# An antibody Fv against an Enterococcus 4'-phosphopantetheinyl transferase domain-containing protein

## The starting interface

The target was a 4'-phosphopantetheinyl transferase domain-containing protein from Enterococcus, possibly just one domain of it.

Target sequence: MMDEAIIILKEQVGITTQETDWGFESVTAEREELDPTIIKVTNTDLPKLVLTHLYLYVEQESGKDFVVYFITDTTSSCEYTRGILVEGKLHWYSYGESHD

Starting Fv: VH: QVQLQQSGPEDVKPGASVKISCKASGYLKSFGAYNWNWVKQSPGKGLEWLAHINLEFLTNYNPSLKSRATLTVDKSSSTVYLELRSLTSEDSSVYYCARNDGYFTKIPIAYWGQGTTVTVSS VL: DIVMTQTPSSLPVSLGDQASISCRSSQSLLLSNGENLLEWYLQKPGQSPKLLIYKASNRFSGVPDRFSGSGSGTDFTLKISRVEAEDLGIYYCFQKYQTPLTFGAGTKLELK

The two are predicted to dock like this:
């Protein structure tokens, strides 16, 4: 997932990064805890529990933050959606649609 | 050093709403990316974690308050808010804002506001 | 929800005593990397909570070395080797393993 976050940021935002530029954590969450905006862009009903994989890049000079997220089942075997937040705003997501 | 200054006490009637503010002093690079928490304390129940925002992505609410609470972050004023709606006497408590010592959930909570007392009485 | 059970609920001491506080979780807090997502906080009378210990055994910056945390999985202990007056208050354990994040009910450390 780290290498996918690097690729997605490059492709969708045009920023090249290395693994050492990123922090990450994965957090189990109930679907009711998710932002409604993320739920609406998810193309399927989410299970009651999901694993949220969050990758943070903070641009050194500007302090601008980029979050790449992946939402999976609790075994990480099924991915429901992925996307990019720029300064906390949804910039891009994948389930056949992208939003700016 | 980071200091968290909360808004003053609220004395309200059942059914009302309150919006508690938490202003951080000093400059914080990527203010919104930090993990911000709200914690409730009632005399008979100790500390109860209410909500956090994780990397501007996931706003998690304790199920007991998810439908009545909204956590928001305002970068421009360096302020975090907790709005509580449809208040009852059980919401009478002290409410703390708190920030982790870094961006991620697993990093411990190191900075606490002074608390905001909310009193709900008929 | 992960239930955090603290014992005792009240711990009367004399200054200079050793104190020991127990915290048990209803599920393991141990990650595959060997870290336990368990924290200890002290709330002194009239004050906000303050961080003492994170990841079960690490003292936060500025915390005196008379405080030590131990344990793994479901069983955790906070020890104070020589209680001082400034240590009086309520101690809470707190799990960071899964949401909703949960505190123990607290242990009041008080003078006999």
């Amino acid at each position: 997932m780290m290498d996918e976050a690097i690729i997605i940021l490059k492709e969708q935002v045009g920023i090249t990064t290395q693994e050492t530029d990123w922090g990450f954590e994965s957090v189990t969450a109930e679907r009711e805890e998710l932002d409604p905006t993320i739920i609406k862009v998810t193309n399927t009903d989410l299970p009651k529990l999901v694993l949220t994989h969050l990758y943070l890049y903070v641009e050194q000079e500007s302090g601008k933050d980029f979050v790449v997220y992946f939402i999976t089942d609790t075994t990480s075997s099924c991915e429901y959606t992925r996307g990019i937040l720029v300064e906390g705003k949804l910039h891009w997501y994948s389930y056949g649609e992208s939003h700016d | 050093q980071v200091q968290l200054q909360q808004s003053g006490p609220e004395d309200v009637k059942p059914g009302a709403s309150v919006k508690i503010s938490c202003k951080a002093s000093g400059y914080l690079k990527s203010f919104g990316a930090y993990n911000w928490n709200w914690v409730k304390q009632s005399p008979g129940k100790g500390l109860e974690w209410l909500a956090h925002i994780n990397l501007e992505f996931l706003t998690n609410y304790n199920p007991s308050l998810k439908s009545r609470a909204t956590l928001t972050v305002d970068k421009s004023s360096s302020t975090v808010y907790l709005e509580l709606r449809s208040l009852t006497s059980e919401d009478s408590s002290v409410y703390y804002c708190a920030r982790n010592d870094g961006y991620f959930t697993k990093i411990p909570i190191a900075y606490w506001g002074q608390g905001t007392t909310v009193t709900v009485s008929s | 929800d992960i239930v955090m059970t603290q014992t005792p609920s009240s711990l009367p001491v004399s200054l200079g005593d050793q104190a020991s506080i127990s915290c048990r979780s209803s599920q393991s807090l141990l990650l595959s990397n060997g870290e336990n997502l368990l924290e200890w906080y002290l709330q002194k009378p009239g004050q906000s909570p303050k961080l003492l210990i994170y990841k079960a055994s690490n003292r936060f910056s500025g915390v005196p070395d008379r405080f030590s945390g131990s344990g793994s999985g479901t069983d955790f202990t906070l020890k104070i080797s020589r209680v001082e007056a400034e240590d009086l208050g309520i101690y809470y354990c707190f799990q960071k393993y899964q949401t909703p994040l949960t505190f123990g009910a607290g242990t009041k450390l008080e003078l006999k």

All structures were computed, and whether binding rose or fell was likewise a prediction that no measurement confirmed. Numbering runs sequentially along each chain, without an antibody scheme. Binder residues are marked VH or VL, and unmarked residues belong to the target.

The starting design sat against the target's strands through VH. In CDR-H2, VH F57 lay among target I38, T52, L54, Y69, I71 and L85, while VH L55 rested on L54, L56 and V67. CDR-H3 covered G23 to E25, L56 and V58. CDR-H1 lay near V58 and D65, and framework VH K75 paired with the acidic D65 and E87.

Each candidate was built from, and compared with, the best design so far, called the reference.

## The rim near E33 and the strand around F24

The first candidate changed N to R at position 60 of VH, where the asparagine only grazed target E33. Predicted affinity rose sharply, and this became the reference. The arginine lay against E33 and hydrogen-bonded to the backbone of T28. Its length and positive charge probably suited this acidic rim, although the pose also shifted, moving CDR-H1 contacts from Q60 and G63 toward E87.

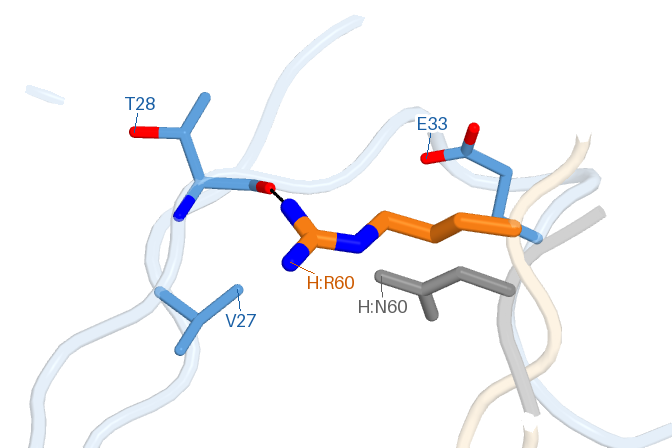
VH N to R at position 60 near target V27, T28 and E33, with the old side chain gray, the new one orange and target residues blue. Here and below, any dashes link polar atoms that lie close in one sampled model; some don't hold up in repeat predictions, and the text doesn't count them.

Next came F to V at position 104 of VH, replacing a ring that covered target G23, F24, E25, L54 and L56. The candidate was predicted to bind far more weakly, and no reliable pose emerged. Valine was probably too short to span that patch.

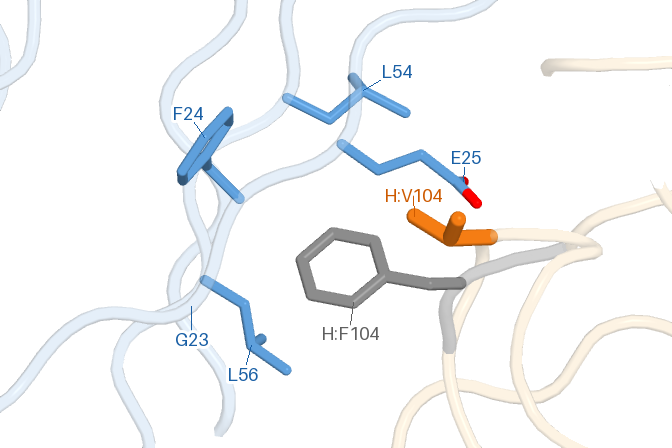
VH F to V at position 104, laid onto the earlier pose beside target G23, F24, E25, L54 and L56.

## Around D65, G88 and L34

One candidate combined three VH edits: A to I at position 33, E to R at position 56 and A to G at position 110. The alanine at 33 had touched target D65, the glutamate G88 and K89, and the other alanine nothing consistently. Predicted affinity fell. The isoleucine added V58, but the arginine touched only G88, and VH S30 lost its hold on E87. No single edit could be blamed.

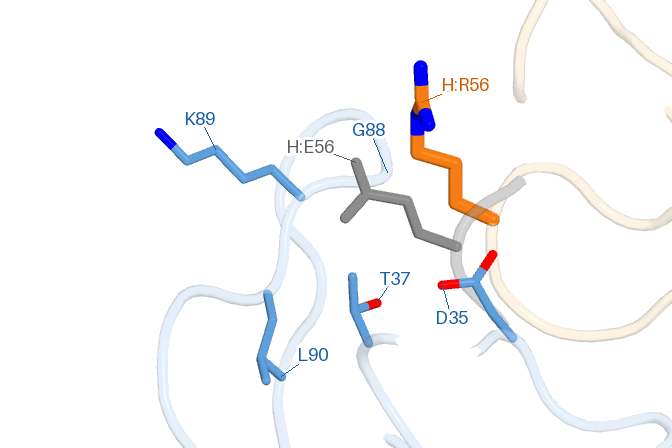
VH E to R at position 56, with target D35, T37, G88, K89 and L90.

The same edits at VH positions 33 and 56 were then paired with T to F at position 105, whose threonine hydrogen-bonded to target E25 through both backbone and side chain. This time the predicted loss was large. Phenylalanine kept only the backbone bond, and VH K106 lost its bond to the F24 backbone. The missing hydroxyl may have contributed.

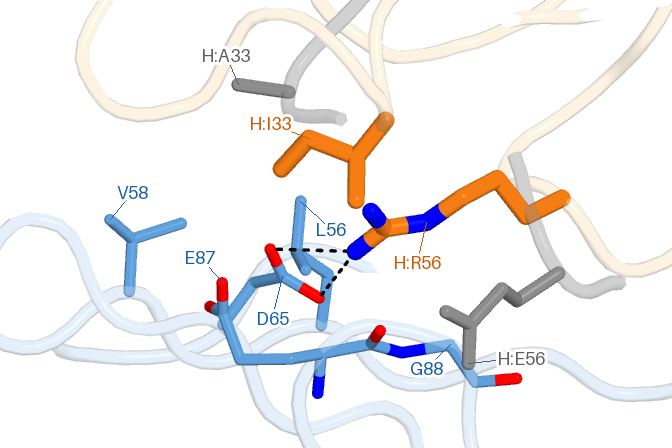
VH E to R at position 56 and A to I at position 33 near target L56, V58, D65, E87 and G88, with the old binder laid onto the new pose.

A single edit, L to D at position 58 of VH, replaced a leucine resting on target E33 and L34. Predicted affinity dropped steeply, and the complex could not be modelled with confidence. Aspartate would bring negative charge close to E33 and D35 while removing nonpolar cover from L34, a likely double penalty.

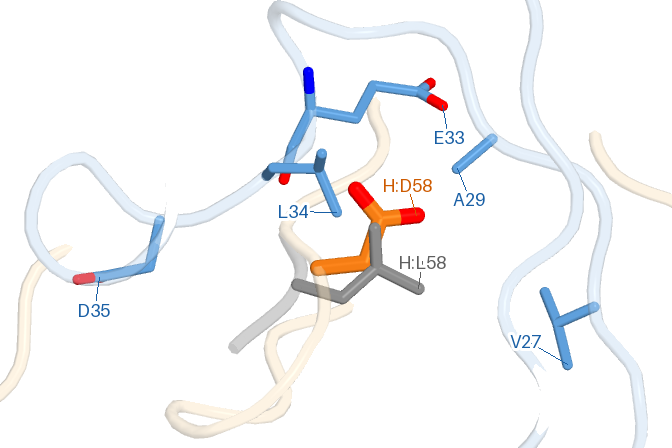
VH L to D at position 58, laid onto the earlier pose near target V27, A29, E33, L34 and D35.

Another candidate joined N to I at position 54 and E to R at position 56 of VH with T to S at position 99 of VL. Of the old residues, only the glutamate had steady contacts, with target G88 and K89. The candidate was predicted to bind more tightly and became the reference, carrying all three edits forward.

In a shifted pose, VH R56 formed salt bridges with D65 and E87 and bonded to the E87 backbone. VH I54 brushed V27 and L54, VH L55 settled onto L54 and L56, and VL S99 stayed clear of the target. Charge pairing plausibly helped, but the same arginine had made no such bridges in two earlier candidates, so it could not take sole credit.

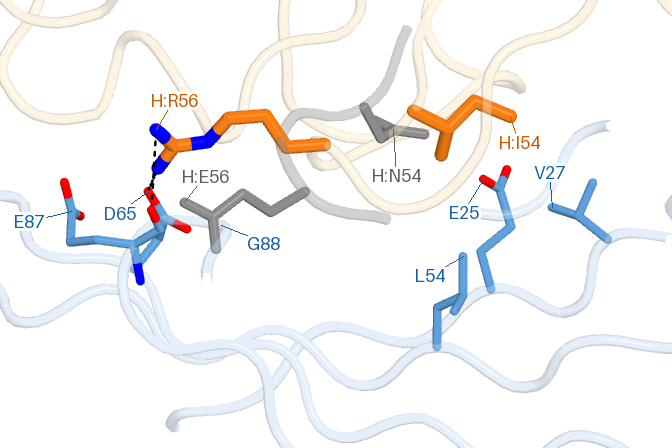
VH E to R at position 56 and N to I at position 54 near target E25, V27, L54, D65, E87 and G88, with the old binder laid onto the new pose.

## The strand face and its borders

Three VH edits followed: L to V at position 55, T to I at position 59 and F to H at position 104. The leucine had lain on target L54, L56 and V67, the threonine had shared a backbone hydrogen bond with E33, and the ring had covered G23 to E25 and L56. Much weaker binding was predicted. The bond to E33 survived, but neither valine nor histidine kept a steady contact, suggesting that shorter or more polar side chains could not hold this face.

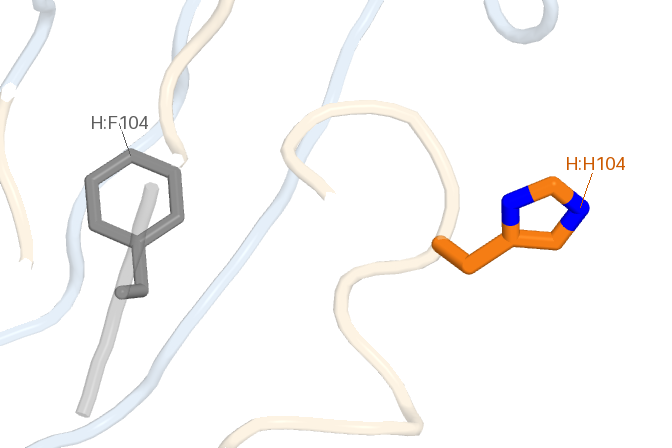
VH F to H at position 104, with the old binder laid onto the new pose and no target residue close enough to draw.

The next candidate changed K to Y at position 29, R to Y at position 60 and Y to F at position 103, all in VH. The lysine had touched target G63 and the E61 backbone, the arginine T28 and E33, and the tyrosine L56 and V58. Predicted affinity fell heavily, with no dependable pose to inspect. Removing two positive charges against an acidic target was one possible cause.

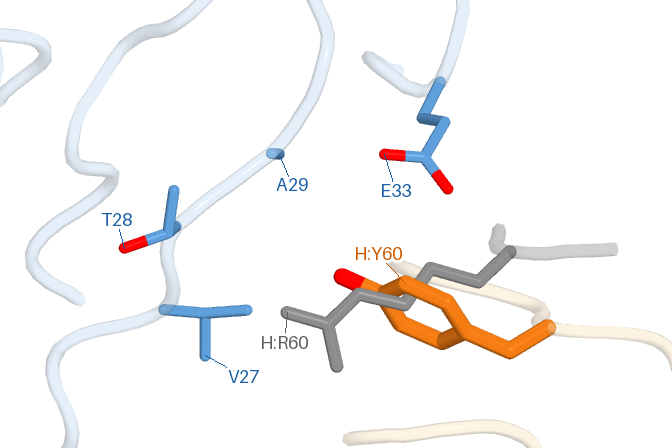
VH R to Y at position 60, with target V27, T28, A29 and E33.

VH then received S to Q at position 30, I to P at position 54 and F to M at position 57. The serine had touched target V58, the isoleucine had skimmed V27 and L54, and the phenylalanine had filled the pocket around I38, Y69 and L85. This candidate was predicted to bind far more weakly, and its placement was uncertain. Proline may have distorted CDR-H2, or methionine may have filled the pocket poorly.

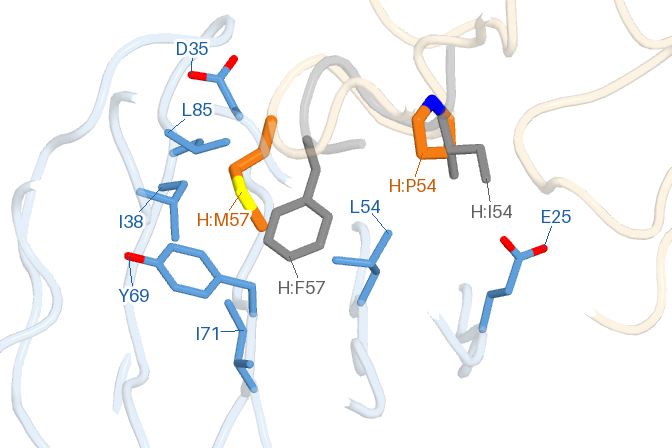
VH F to M at position 57 and I to P at position 54, with target E25, D35, I38, L54, Y69, I71 and L85.

L to D at position 55 of VH, on its own, replaced the leucine lying over target L54, L56 and V67. There was a large fall in predicted affinity. The aspartate made no lasting contact, and VH R56 lost its bridge to D65. Burying a carboxylate on this nonpolar surface was probably too costly.

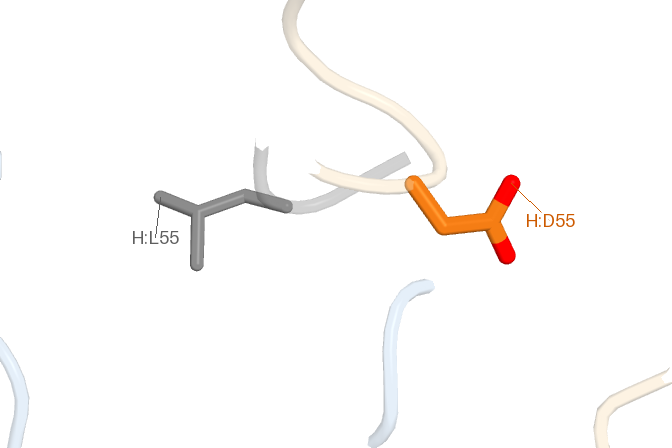
VH L to D at position 55, with the old binder laid onto the new pose and no target residue near enough to show.

## CDR-H1 and the surface beside L34

One VH combination was S to N at position 30, G to L at position 32 and L to I at position 58. The old residues had touched target V58, D65 (faintly) and L34, respectively. Predicted affinity fell a long way. The asparagine made only glancing contacts, the new leucine reached E87, and the isoleucine left L34 for V27, A29 and T52. VH R56 lost its bridge to D65, perhaps crowded by the added bulk at position 32.

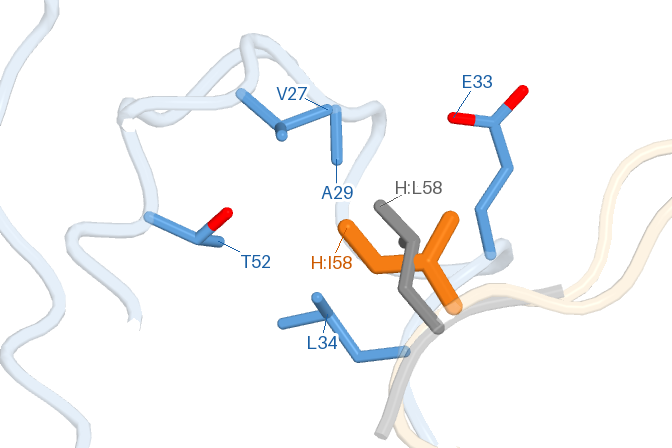
VH L to I at position 58, with target V27, A29, E33, L34 and T52.

L to I at position 58 of VH also appeared with A to S at position 33 and T to I at position 59. The leucine had touched target L34, the alanine L56 and D65, and the threonine the E33 backbone. The candidate was predicted to bind more weakly, despite new hydrogen bonds to D65 from VH S30 and VH S33. Again the isoleucine at 58 turned toward V27 and A29, and VH L55 lost V67, hinting that the branched side chain unsettled the loop.

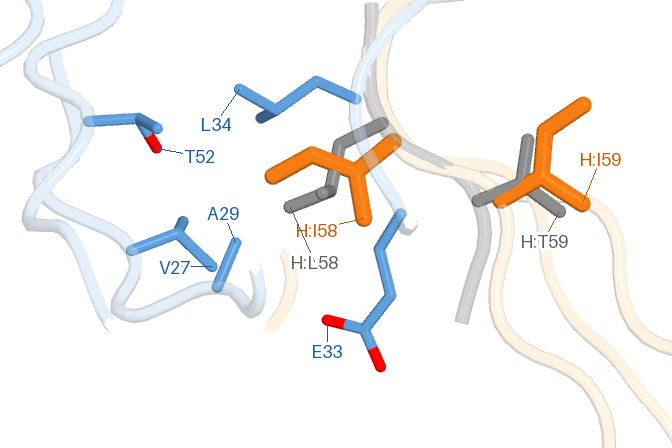
VH L to I at position 58 and T to I at position 59, with target V27, A29, E33, L34 and T52.

## The tip of CDR-H2 and the flank of CDR-H3

R to P at position 56 of VH replaced the arginine bridging target D65 and E87. Predicted affinity fell sharply. Proline touched only L85 and G88, and both VH A33 and VH L55 slipped off L56. The lost charge and a stiffened backbone could each have mattered.

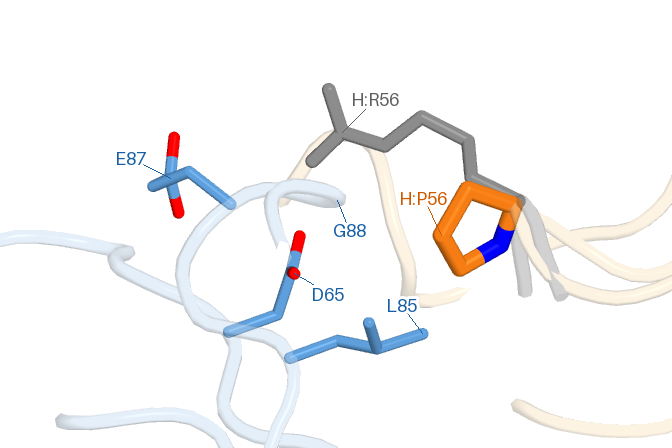
VH R to P at position 56, with target D65, L85, E87 and G88.

Another VH candidate carried S to P at position 30, F to L at position 57 and L to F at position 58. The old residues had touched target V58, the pocket around Y69, and L34, respectively. Binding was predicted to be much weaker. Proline kept V58, and the new ring spread over V27, L34 and L54, but the leucine at 57 retained only L85 and lost the backbone bond to D35. Packing beside the pocket apparently did not substitute for filling it.

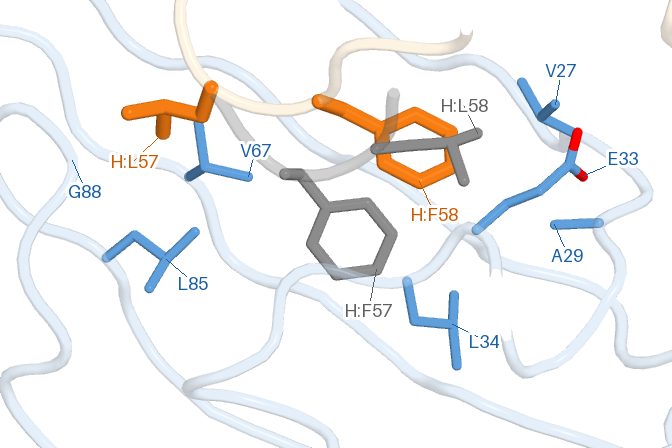
VH F to L at position 57 and L to F at position 58, with target V27, A29, E33, L34, V67, L85 and G88.

I to E at position 107 of VH altered a CDR-H3 residue with no steady target contact. Predicted affinity rose, and the edit was kept in the new reference. The glutamate made no steady contact either, so the contacts offered no explanation.

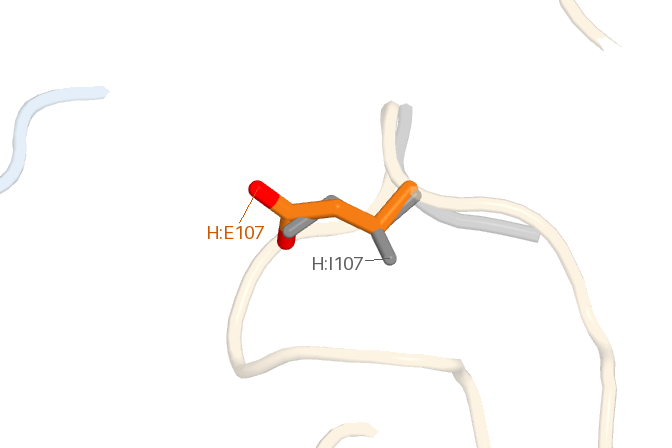
VH I to E at position 107, with no target residue close enough to draw.

F to S at position 57 of VH replaced the ring lodged among target L34, I38, T52, L54, Y69, I71 and L85. The candidate was predicted to bind more weakly. Serine kept the backbone bond to D35 but packed only against L54. That surviving bond may have limited the cost of emptying the pocket.

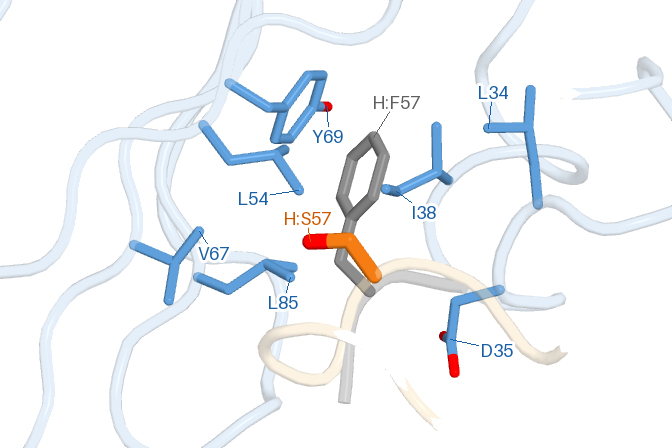
VH F to S at position 57, with target L34, D35, I38, L54, V67, Y69 and L85.

L to W at position 55 of VH enlarged the side chain resting on target L54, L56 and V67. Predicted affinity fell steeply. Tryptophan kept those partners and added E25 and Y55, so the contacts alone did not explain the loss. With the valine and aspartate results, it suggested a site closely fitted to leucine.

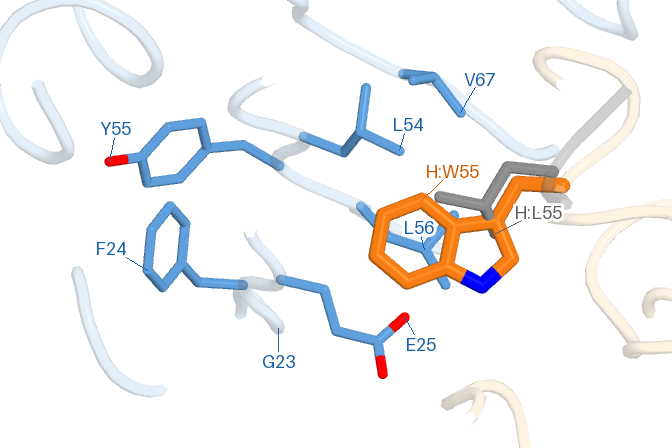
VH L to W at position 55, with target G23, F24, E25, L54, Y55, L56 and V67.

A further VH candidate combined R to Y at position 56, F to N at position 57 and T to P at position 105. The old residues had bridged target D65 and E87, filled the pocket, and hydrogen-bonded to E25, respectively. Predicted affinity fell. Tyrosine bonded to D65, asparagine bonded to T52 and kept the D35 backbone link, and proline only leaned on E25. The new bonds probably could not repay the lost salt bridges, pocket packing and E25 bonds.

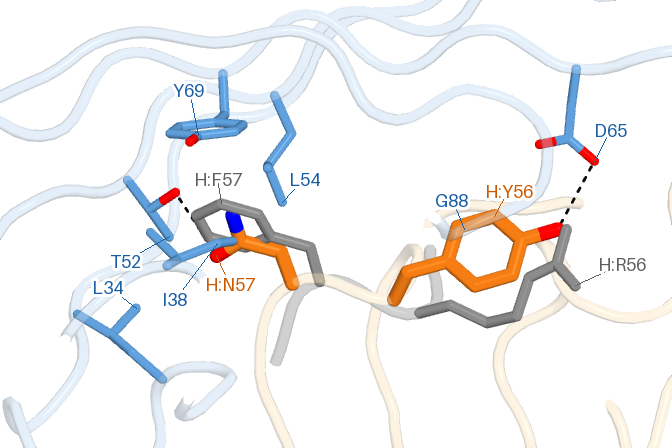
VH F to N at position 57 and R to Y at position 56, with target L34, I38, T52, L54, D65, Y69 and G88.

## The final design

The best design carried VH I54, VH R56, VH R60, VH E107 and VL S99. Its interface was modelled confidently, and it was predicted to bind far more tightly than the start.

Final Fv: VH: QVQLQQSGPEDVKPGASVKISCKASGYLKSFGAYNWNWVKQSPGKGLEWLAHIILRFLTRYNPSLKSRATLTVDKSSSTVYLELRSLTSEDSSVYYCARNDGYFTKEPIAYWGQGTTVTVSS VL: DIVMTQTPSSLPVSLGDQASISCRSSQSLLLSNGENLLEWYLQKPGQSPKLLIYKASNRFSGVPDRFSGSGSGTDFTLKISRVEAEDLGIYYCFQKYQSPLTFGAGTKLELK

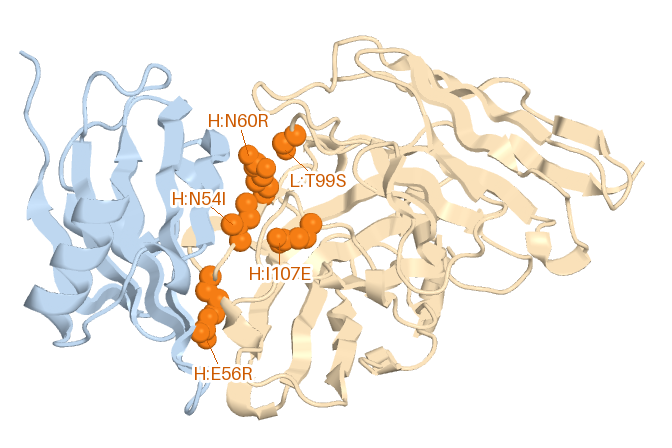
The whole final complex, with the target pale blue, the binder pale orange and side chains that differ from the start as orange spheres.

## What this target wants from a binder

The predictions favored a closely fitted nonpolar core: phenylalanine at VH 57 in the pocket around target I38, Y69 and L85, leucine at VH 55 on L54, L56 and V67, leucine at VH 58 on L34, and phenylalanine at VH 104 across G23 to E25 and L56.

Around that core they favored arginine at VH 60, beside E33, and at VH 56, where the pose let it reach D65 and E87. The preferred design also kept backbone bonds from VH 57 and VH 59 to D35 and E33, and a threonine at VH 105 bonded to E25, though that residue was never tested alone.

They disfavored aspartate at VH 55 or VH 58, proline at VH 56, smaller side chains at VH 57 or VH 104, and tryptophan at VH 55. Glutamate was favored away from the contacts at VH 107, so the warning against negative charge applied to the binding face. Fit appeared to matter more than simply adding contacts.